The target was a protein-glutamate methylesterase from the Terrabacteria group, possibly one domain of it: MRRDIIVAGASAGGVEALGRLVRALPERFPAVVFLALHLSPLRRSILPRILSRVSALHVTHPADGEVFQRGRVYVAPPDHHPMLMPEGTIHLSRGPRENGARPAVDPLFRSAALAFGQRAIGVVLTGNLDDGTAGLQAIKRLGGVAIVQDPDEADFAGMPDSAIEQVQVDYVAPLDRIGRLLVQLADGDAQTRANMDDGRRGDPPET

The starting binder was a nanobody, numbered here sequentially along its chain: EVQLVESGGGVVQPGGSLRLSCVASRILSDSSIMAWYRQTPGNQRDWLATISYFGETMYADSVKGRFTVSRDNAKNTVYLQMNSLRPEDTALYYCRDNGDDYWGQGTLVTVSS

In silico complex, binder last:
């Protein structure tokens, strides 16, 4: 089965980290990407513009009830939790803050896990504290793939360390290798994506 | 490959209740996510409710508060309790494992006065 529902989360250091992640994604990417970043409330309306400068894919804030499409990047809007629904829509919730934030990583990941099961890939990047850990547990438990940025690379290791400690993470890798891994997983689990650029073999460490 | 058999459909008056069952042909894994859908003539199948192996649920807005999905893992069975039925709930109801593209034959529910 193709793993085509990608959710990624960050907090401190996250603008640069998310930029590097989306930069690695090719045009016509056969997956959809959802990003949650802890930000100052109400002032992150320019994040899609920032990311669009480095992304081959369209980057937007979703509208409530929007039908999402593969090959797109959706950024959680300020003060809302984007919730993924099984029929392929994005519902924007103003439910309680989680882990002190709205948007937070956990509700995005949890909804992806429940709606899409093994199609989901969860990615926890740089950040403080432990947002994303519970959501990544849900993704892994329901058959998805769990990826964490190498804590030694991350500007802030709190979120990566927490995830690694509590979740059977499938991959721990630096950002450039996470990008290649997402492309491989989106094309299918059964396929090996060896090419000449992968002569250095960018596969993450074993889990 | 799993085969799913839906049952419990029938004719009921508006405001009535029915309980649908879906029995799987083999033990579902603990990563399984089971869902109920329905289809009216001339339309695509609509998602209604989802339940994980661990009992976590999601509901479509059209049925929230009226329908309840549950599962008995020991019996390999998923249930849909439908209350406060309306004529608009008349449809063929399907059970599905979201990790599989298989659809059962469905069970017909008719809500008529």
């Amino acid at each position: 089965m193709r793993r085509d529902i990608i959710v990624a989360g960050a907090s401190a250091g996250g603008v640069e980290a998310l930029g590097r992640l989306v930069r690695a994604l090719p045009e016509r990417f056969p997956a959809v990407v959802f990003l949650a970043l802890h930000l100052s409330p109400l002032r992150r309306s320019i994040l899609p513009r920032i990311l669009s400068r480095v992304s081959a894919l369209h980057v937007t804030h979703p509208a409530d009830g929007e039908v999402f499409q593969r090959g797109r990047v959706y950024v959680a809007p300020p003060d809302h939790h984007p919730m993924l629904m099984p029929e392929g829509t994005i519902h924007l919730s103003r439910g309680p803050r989680e882990n002190g934030a709205r948007p937070a990583v956990d509700p995005l990941f949890r909804s992806a896990a429940l709606a899409f099961g093994q199609r989901a890939i969860g990615v926890v990047l740089t950040g403080n504290l432990d947002d994303g850990t519970a959501g990544l547990q849900a993704i892994k438990r329901l058959g998805g793939v769990a990826i964490v940025q190498d804590p030694d690379e991350a500007d802030f290791a709190g979120m990566p360390d927490s995830a690694i400690e509590q979740v059977q993470v499938d991959y721990v890798a630096p950002l450039d290798r996470i990008g290649r891994l997402l492309v491989q997983l989106a094309d299918g689990d059964a396929q090996t994506r060896a090419n000449m650029d992968d002569g250095r073999r960018g596969d993450p460490p074993e889990t | 490959e799993v085969q799913l058999v839906e049952s419990g459909g029938g004719v009921v008056q508006p405001g009535g209740s029915l309980r649908l069952s879906c029995v799987a042909s083999r033990i579902l894994s603990d990563s399984s996510i089971m869902a109920w859908y329905r289809q009216t003539p001339g339309n695509q199948r609509d998602w209604l409710a989802t339940i994980s192996y661990f009992g976590e649920t999601m509901y479509a807005d059209s049925v929230k508060g009226r329908f309840t999905v549950s599962r008995d893992n020991a019996k390999n069975t998923v249930y849909l309790q439908m209350n406060s039925l309306r004529p608009e709930d008349t449809a063929l109801y399907y059970c599905r494992d979201n990790g599989d593209d298989y659809w059962g034959q469905g069970t017909l529910v008719t809500v008529s006065s």

The site centered on the target's helical Leu114, Arg141 and Leu142, flanked by a strand and loops bearing Met85, Pro86, Glu87 and Gln118. The binder's Ile33 covered both leucines, Thr50 met Leu114, and Ser31, Ser52 and Phe54 gathered around Leu142. Its Glu56 formed a salt bridge with Arg141, while Trp47 and Met58 lay against Met85 and Pro86.

All structures and binding changes here were computed, never measured at the bench. Each design was compared with the best so far, called the reference.

## Design 1: S31T, I33V, Y59F

Carrying S31T, I33V and Y59F, the binder was predicted to bind worse than the starting reference. Val33 still reached both target leucines, but Thr31 only grazed Leu142 and Phe59 remained peripheral. The pose shifted, pulling the binder's Trp47 off Pro86 and Glu87. No single swap could be blamed.

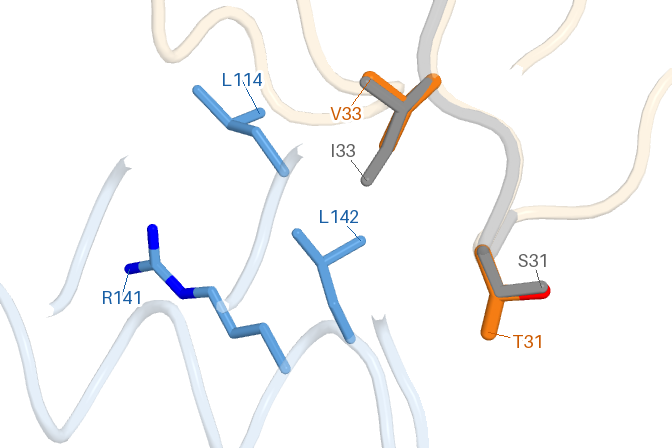
I33V and S31T by target Leu114, Arg141 and Leu142, with the old binder laid onto the new pose (old side chains gray, new orange, target blue). Only one of the repeated predictions is pictured each time, with dashes for its possible hydrogen bonds; some don't hold up in repeat predictions, and the text doesn't count them.

## Design 2: S52W

For the S52W variant, predicted binding strength shrank sharply. The binder's small Ser52 had rested against target Leu142, whereas tryptophan gave no reliable pose, suggesting too little room for its rings.

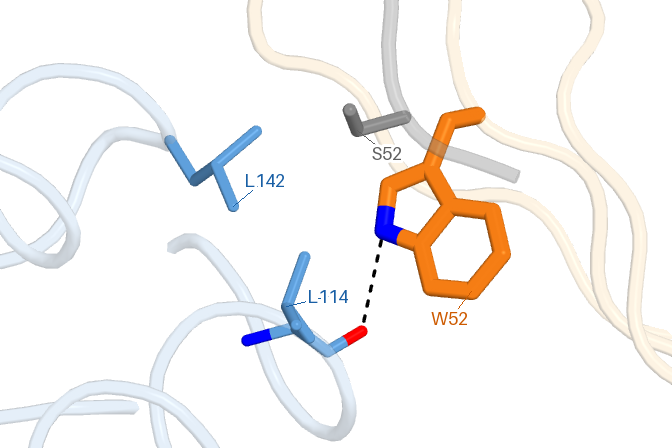
S52W beside target Leu114 and Leu142.

## Design 3: S31T, F54Y, N98S

The takeaway for S31T, F54Y and N98S was that predicted binding improved, making this the reference. Thr31 kept target Leu142, and Tyr54 kept an aromatic ring against Arg141 and Leu142. Ser98 gave up Asn98's faint touch on Ala115. These similar contacts left the gain unexplained.

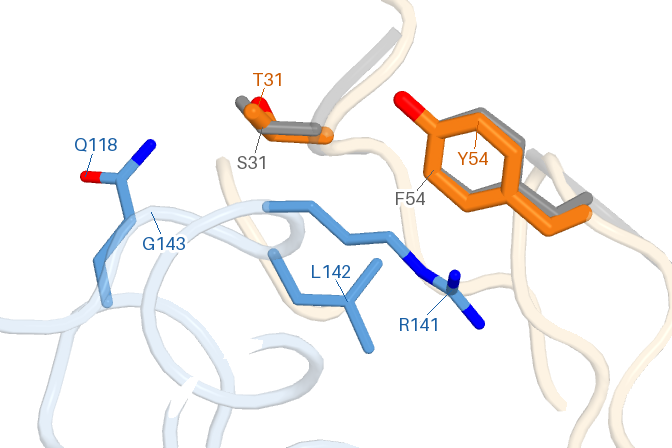
S31T and F54Y near target Arg141 and Leu142.

## Design 4: I51Y

Think of I51Y as a large downgrade to predicted binding. The binder's Ile51 had only brushed target Leu114, yet tyrosine left no dependable pose. This position usually faces a nanobody's core, so the ring may have disturbed the support for the CDR2 binding loop.

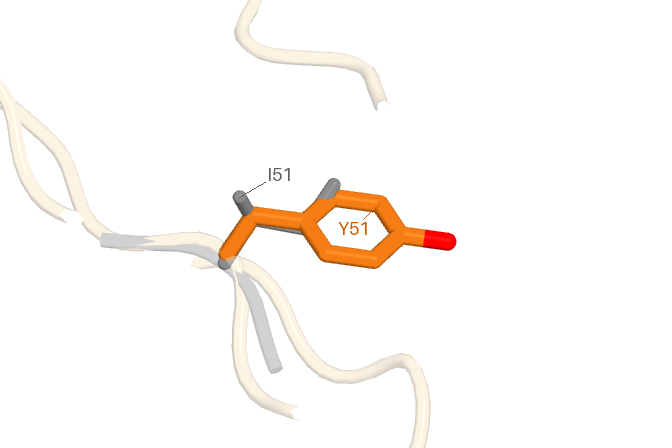
I51Y, with the variant laid onto the earlier design's pose.

## Design 5: T31L, I33N, Y54D

With T31L, I33N and Y54D made, modelled recognition of the target deteriorated badly. In a different pose, Leu31 moved from target Leu142 to Gln118, and Asp54 made no lasting contact. Asn33 hydrogen-bonded to Leu142's backbone but lost Leu114. Stripping nonpolar surface from around the leucines was plausibly costly.

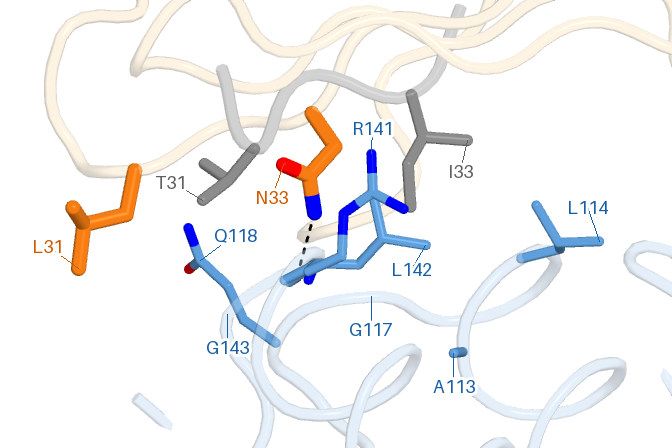
I33N and T31L near target Leu114, Gln118 and Leu142.

## Design 6: G99N

The predicted effect of G99N on binding was favorable, and it joined the reference. Gly99, in the binder's CDR3 loop, had bonded to target Gln118 at the start but had no stable contact after design 3. Asn99 nestled against Gln118 and formed hydrogen bonds involving both residues' backbones. An amide can donate and accept such bonds, which probably suited this polar edge.

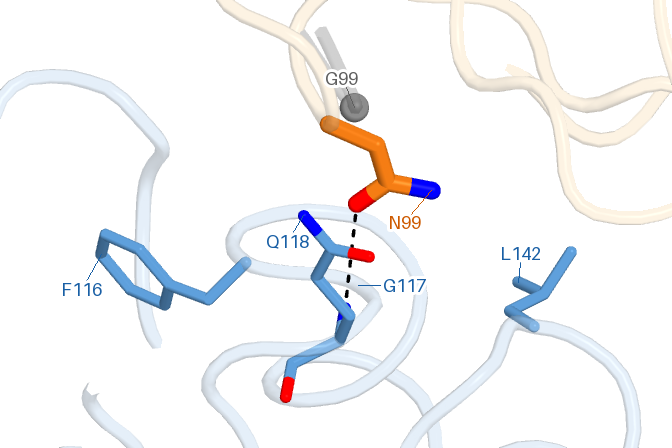
G99N beside target Gly117 and Gln118.

## Design 7: T31W, N99T

Carrying T31W and N99T, the binder was expected to bind far worse than the reference. Trp31 still met target Leu142, but Thr99 only skimmed Gln118, without asparagine's hydrogen bonds. That loss was a likely cause, though tryptophan's bulk may have contributed.

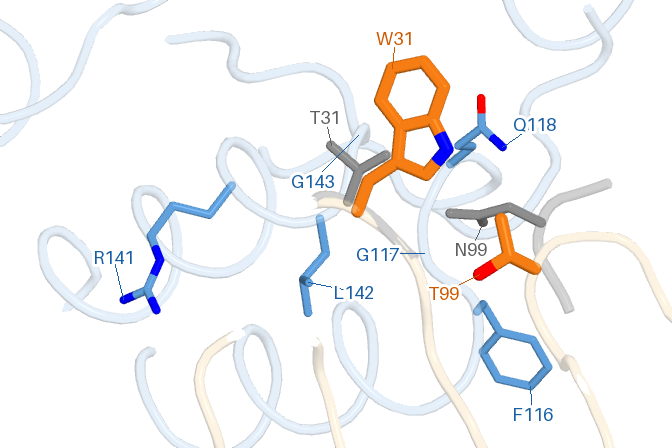
T31W and N99T near target Gln118 and Leu142.

## Design 8: T31S, I51F

For the T31S and I51F variant, computed binding strength fell steeply. Ser31 retained target Leu142, while Phe51 lost isoleucine's glancing contact with Leu114. Serine had served in the starting binder, so, as in design 4, suspicion fell on the ring at 51.

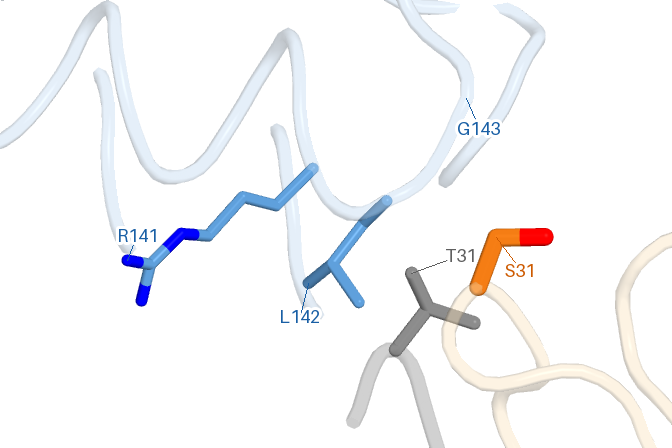
T31S beside target Arg141, Leu142 and Gly143.

## Design 9: T31M, I51V

The takeaway for T31M and I51V was that predicted binding held about steady, and the reference stayed. Met31 reached target Gly143 as well as Leu142. Val51 lost touch with Leu114 just as Phe51 had, suggesting that fit within the binder mattered more than that contact.

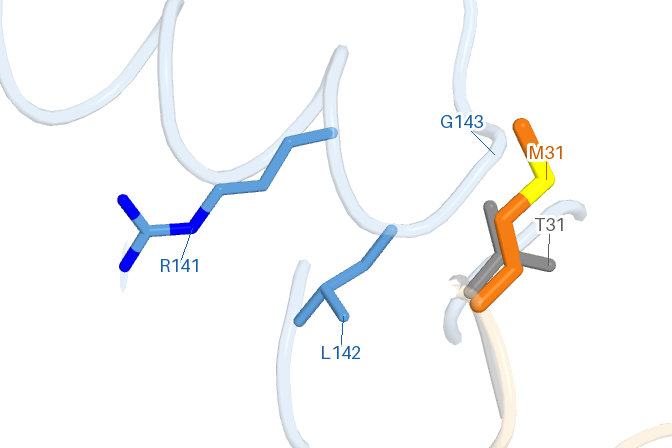
T31M beside target Leu142 and Gly143.

## Design 10: S52N

Think of S52N as a major setback for modelled binding. Asn52 touched target Leu114 in addition to serine's partner, Leu142, so more contact did not mean a better design. Its larger, polar amide may have been crowded against the leucines without a hydrogen-bond partner.

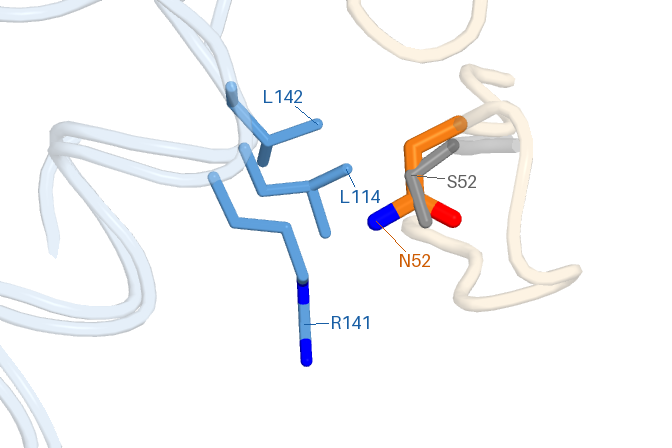
S52N beside target Leu114 and Leu142.

## Design 11: E56D, D100N

With E56D and D100N in place, predicted recognition improved, and both swaps entered the reference. The shorter Asp56 preserved the contact with target Leu114 and the salt bridge to Arg141. Asn100 dropped Asp100's slight contact with Gln118, while neighboring Asn99 gained a hydrogen bond to Leu142's backbone. That bond may have helped, but neither swap was tested alone.

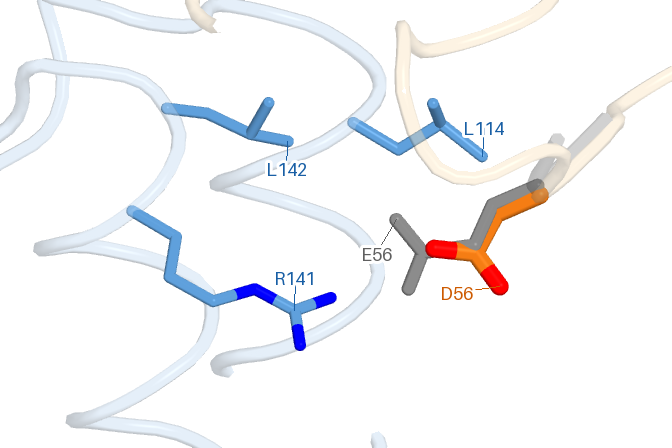
E56D near target Leu114 and Arg141.

## Design 12: T31S, Y54F, N99G

The predicted effect of T31S, Y54F and N99G, all returns to starting residues, was strongly unfavorable. Ser31 and Phe54 kept their partners. Gly99 managed a backbone bond to target Gln118 but lost asparagine's other bonds and its fit against Gly117 and Gln118, the likeliest cause.

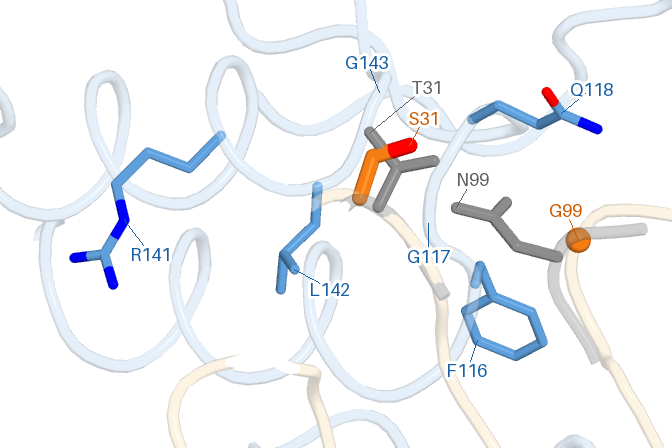
N99G and T31S near target Gly117, Gln118 and Leu142.

## Design 13: S52F

Carrying S52F, the binder was predicted to bind much worse than the reference, and no trustworthy pose emerged. Phenylalanine might seem a natural partner for target Leu142, but as with tryptophan and asparagine, serine's space was apparently too tight.

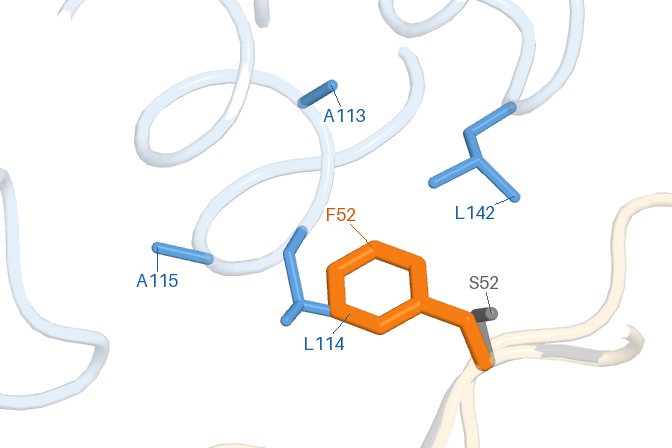
S52F near target Leu114 and Leu142, with the variant laid onto the earlier design's pose.

## Design 14: Y54D, N99L

For the Y54D and N99L variant, expected binding strength dropped heavily. Without a credible pose, new contacts could not be read. The swaps removed both the ring against target Arg141 and Leu142 and the amide by Gln118, and either loss could have mattered.

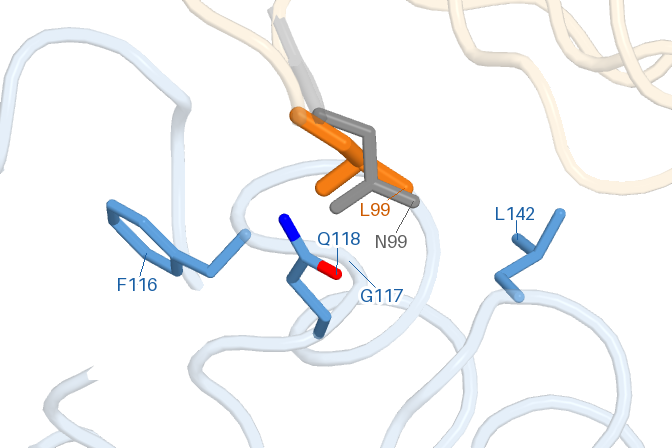
N99L near target Gly117 and Gln118, with the variant laid onto the earlier design's pose.

## Design 15: T31W, Y54E

The takeaway for T31W and Y54E was that predicted binding deteriorated greatly, and the pose became uncertain. An acid near target Arg141 might look attractive, but glutamate probably could not replace tyrosine's flat surface against Leu142. Trp31 again clouded the interpretation.

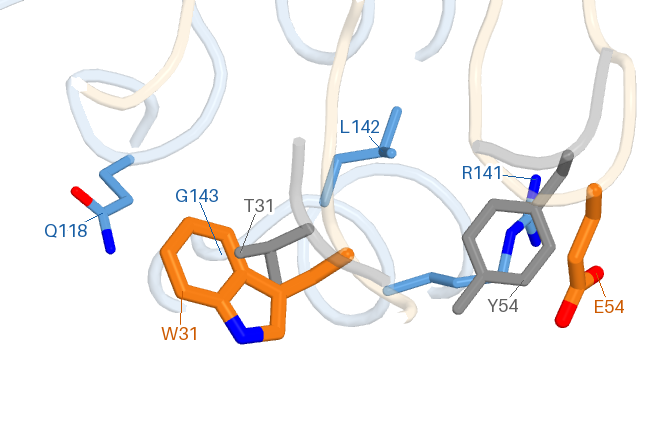
T31W and Y54E near target Arg141 and Leu142.

## Design 16: N99Y

Think of N99Y as a steep downgrade to computed binding. Tyr99 still touched and hydrogen-bonded to target Gln118, but lost the bonds to the backbones of Gln118 and Leu142. The compact amide's geometry seemed to matter more than simply having a polar group.

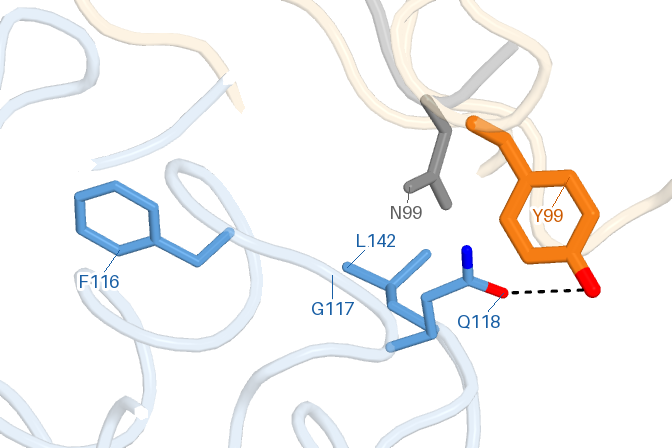
N99Y beside target Gln118 and Leu142.

## Design 17: S52R, D56R, N100Y

With S52R, D56R and N100Y made, predicted recognition worsened severely, leaving no convincing pose. Arg52 put bulk where serine had met target Leu142, and Arg56 replaced Arg141's salt-bridge partner with a like charge. Either could have hurt, and the role of Tyr100, replacing a residue without steady contacts, was unclear.

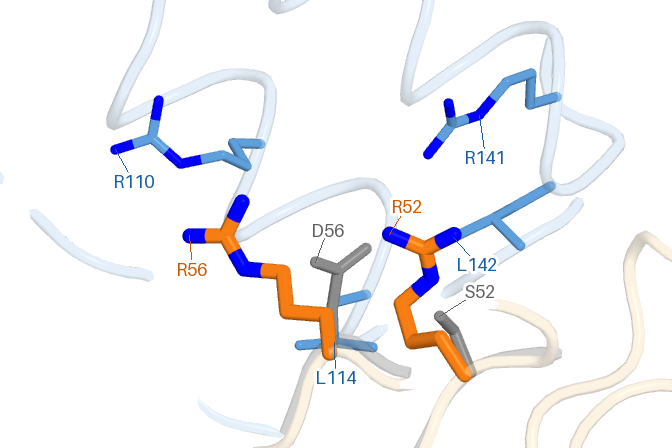
S52R and D56R near target Leu114, Arg141 and Leu142, with the variant laid onto the earlier design's pose.

## Design 18: N99K

The modelled effect of N99K on binding was highly unfavorable. Lys99 held none of asparagine's contacts, and the pose shifted. The binder's Thr31 left target Leu142 and Trp47 left Pro86 and Glu87, while Asp56 and Thr57 reached Arg110. Asn99 had apparently helped anchor the whole arrangement.

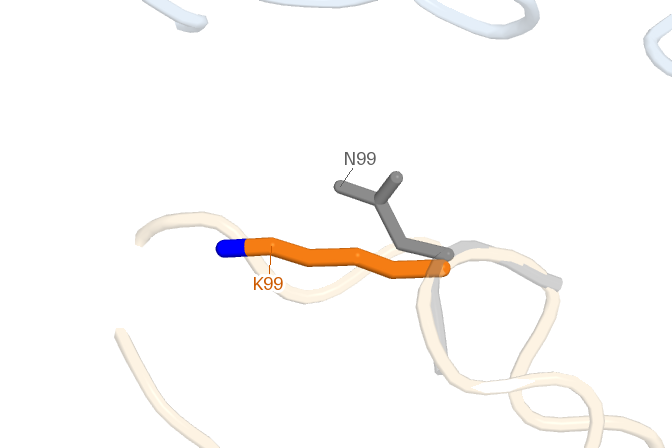
N99K, with the old binder laid onto the new pose.

## What the predictions favored

Design 11 was best overall, carrying S31T, F54Y, E56D, N98S, G99N and D100N. It had a confidently modelled interface and was predicted to bind far better than the start: EVQLVESGGGVVQPGGSLRLSCVASRILSDTSIMAWYRQTPGNQRDWLATISYYGDTMYADSVKGRFTVSRDNAKNTVYLQMNSLRPEDTALYYCRDSNNDYWGQGTLVTVSS

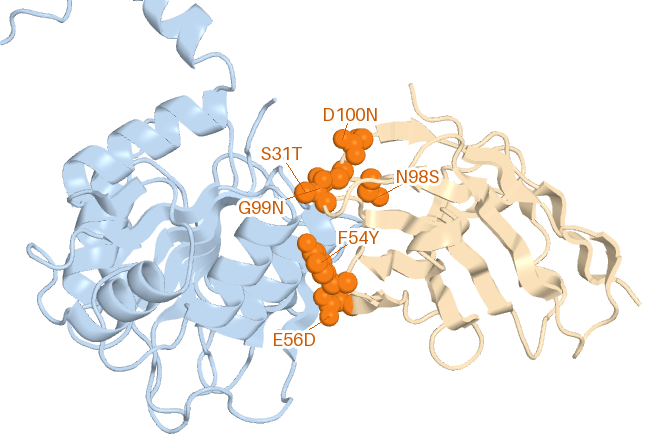
The final complex, with the target pale blue, the binder pale orange and the changed side chains as orange spheres.

The predictions favored close, largely nonpolar cover for the target's Leu114 and Leu142, supplied by the binder's Ile33, Thr50, a small Ser52 and an aromatic ring at 54. An acid at 56 paired with Arg141, and the unchanged Trp47 and Met58 covered Met85 and Pro86. Asparagine at 99, bonding to Gln118 and Leu142, was the clearest individual gain. Position 31 appeared more forgiving, accommodating serine, threonine or methionine.

The predictions argued against enlarging Ser52, placing rings at 51 or replacing Asn99. Acids at 54, asparagine at 33, tryptophan at 31 and arginine at 56 also looked best avoided, though these were tested only alongside other swaps.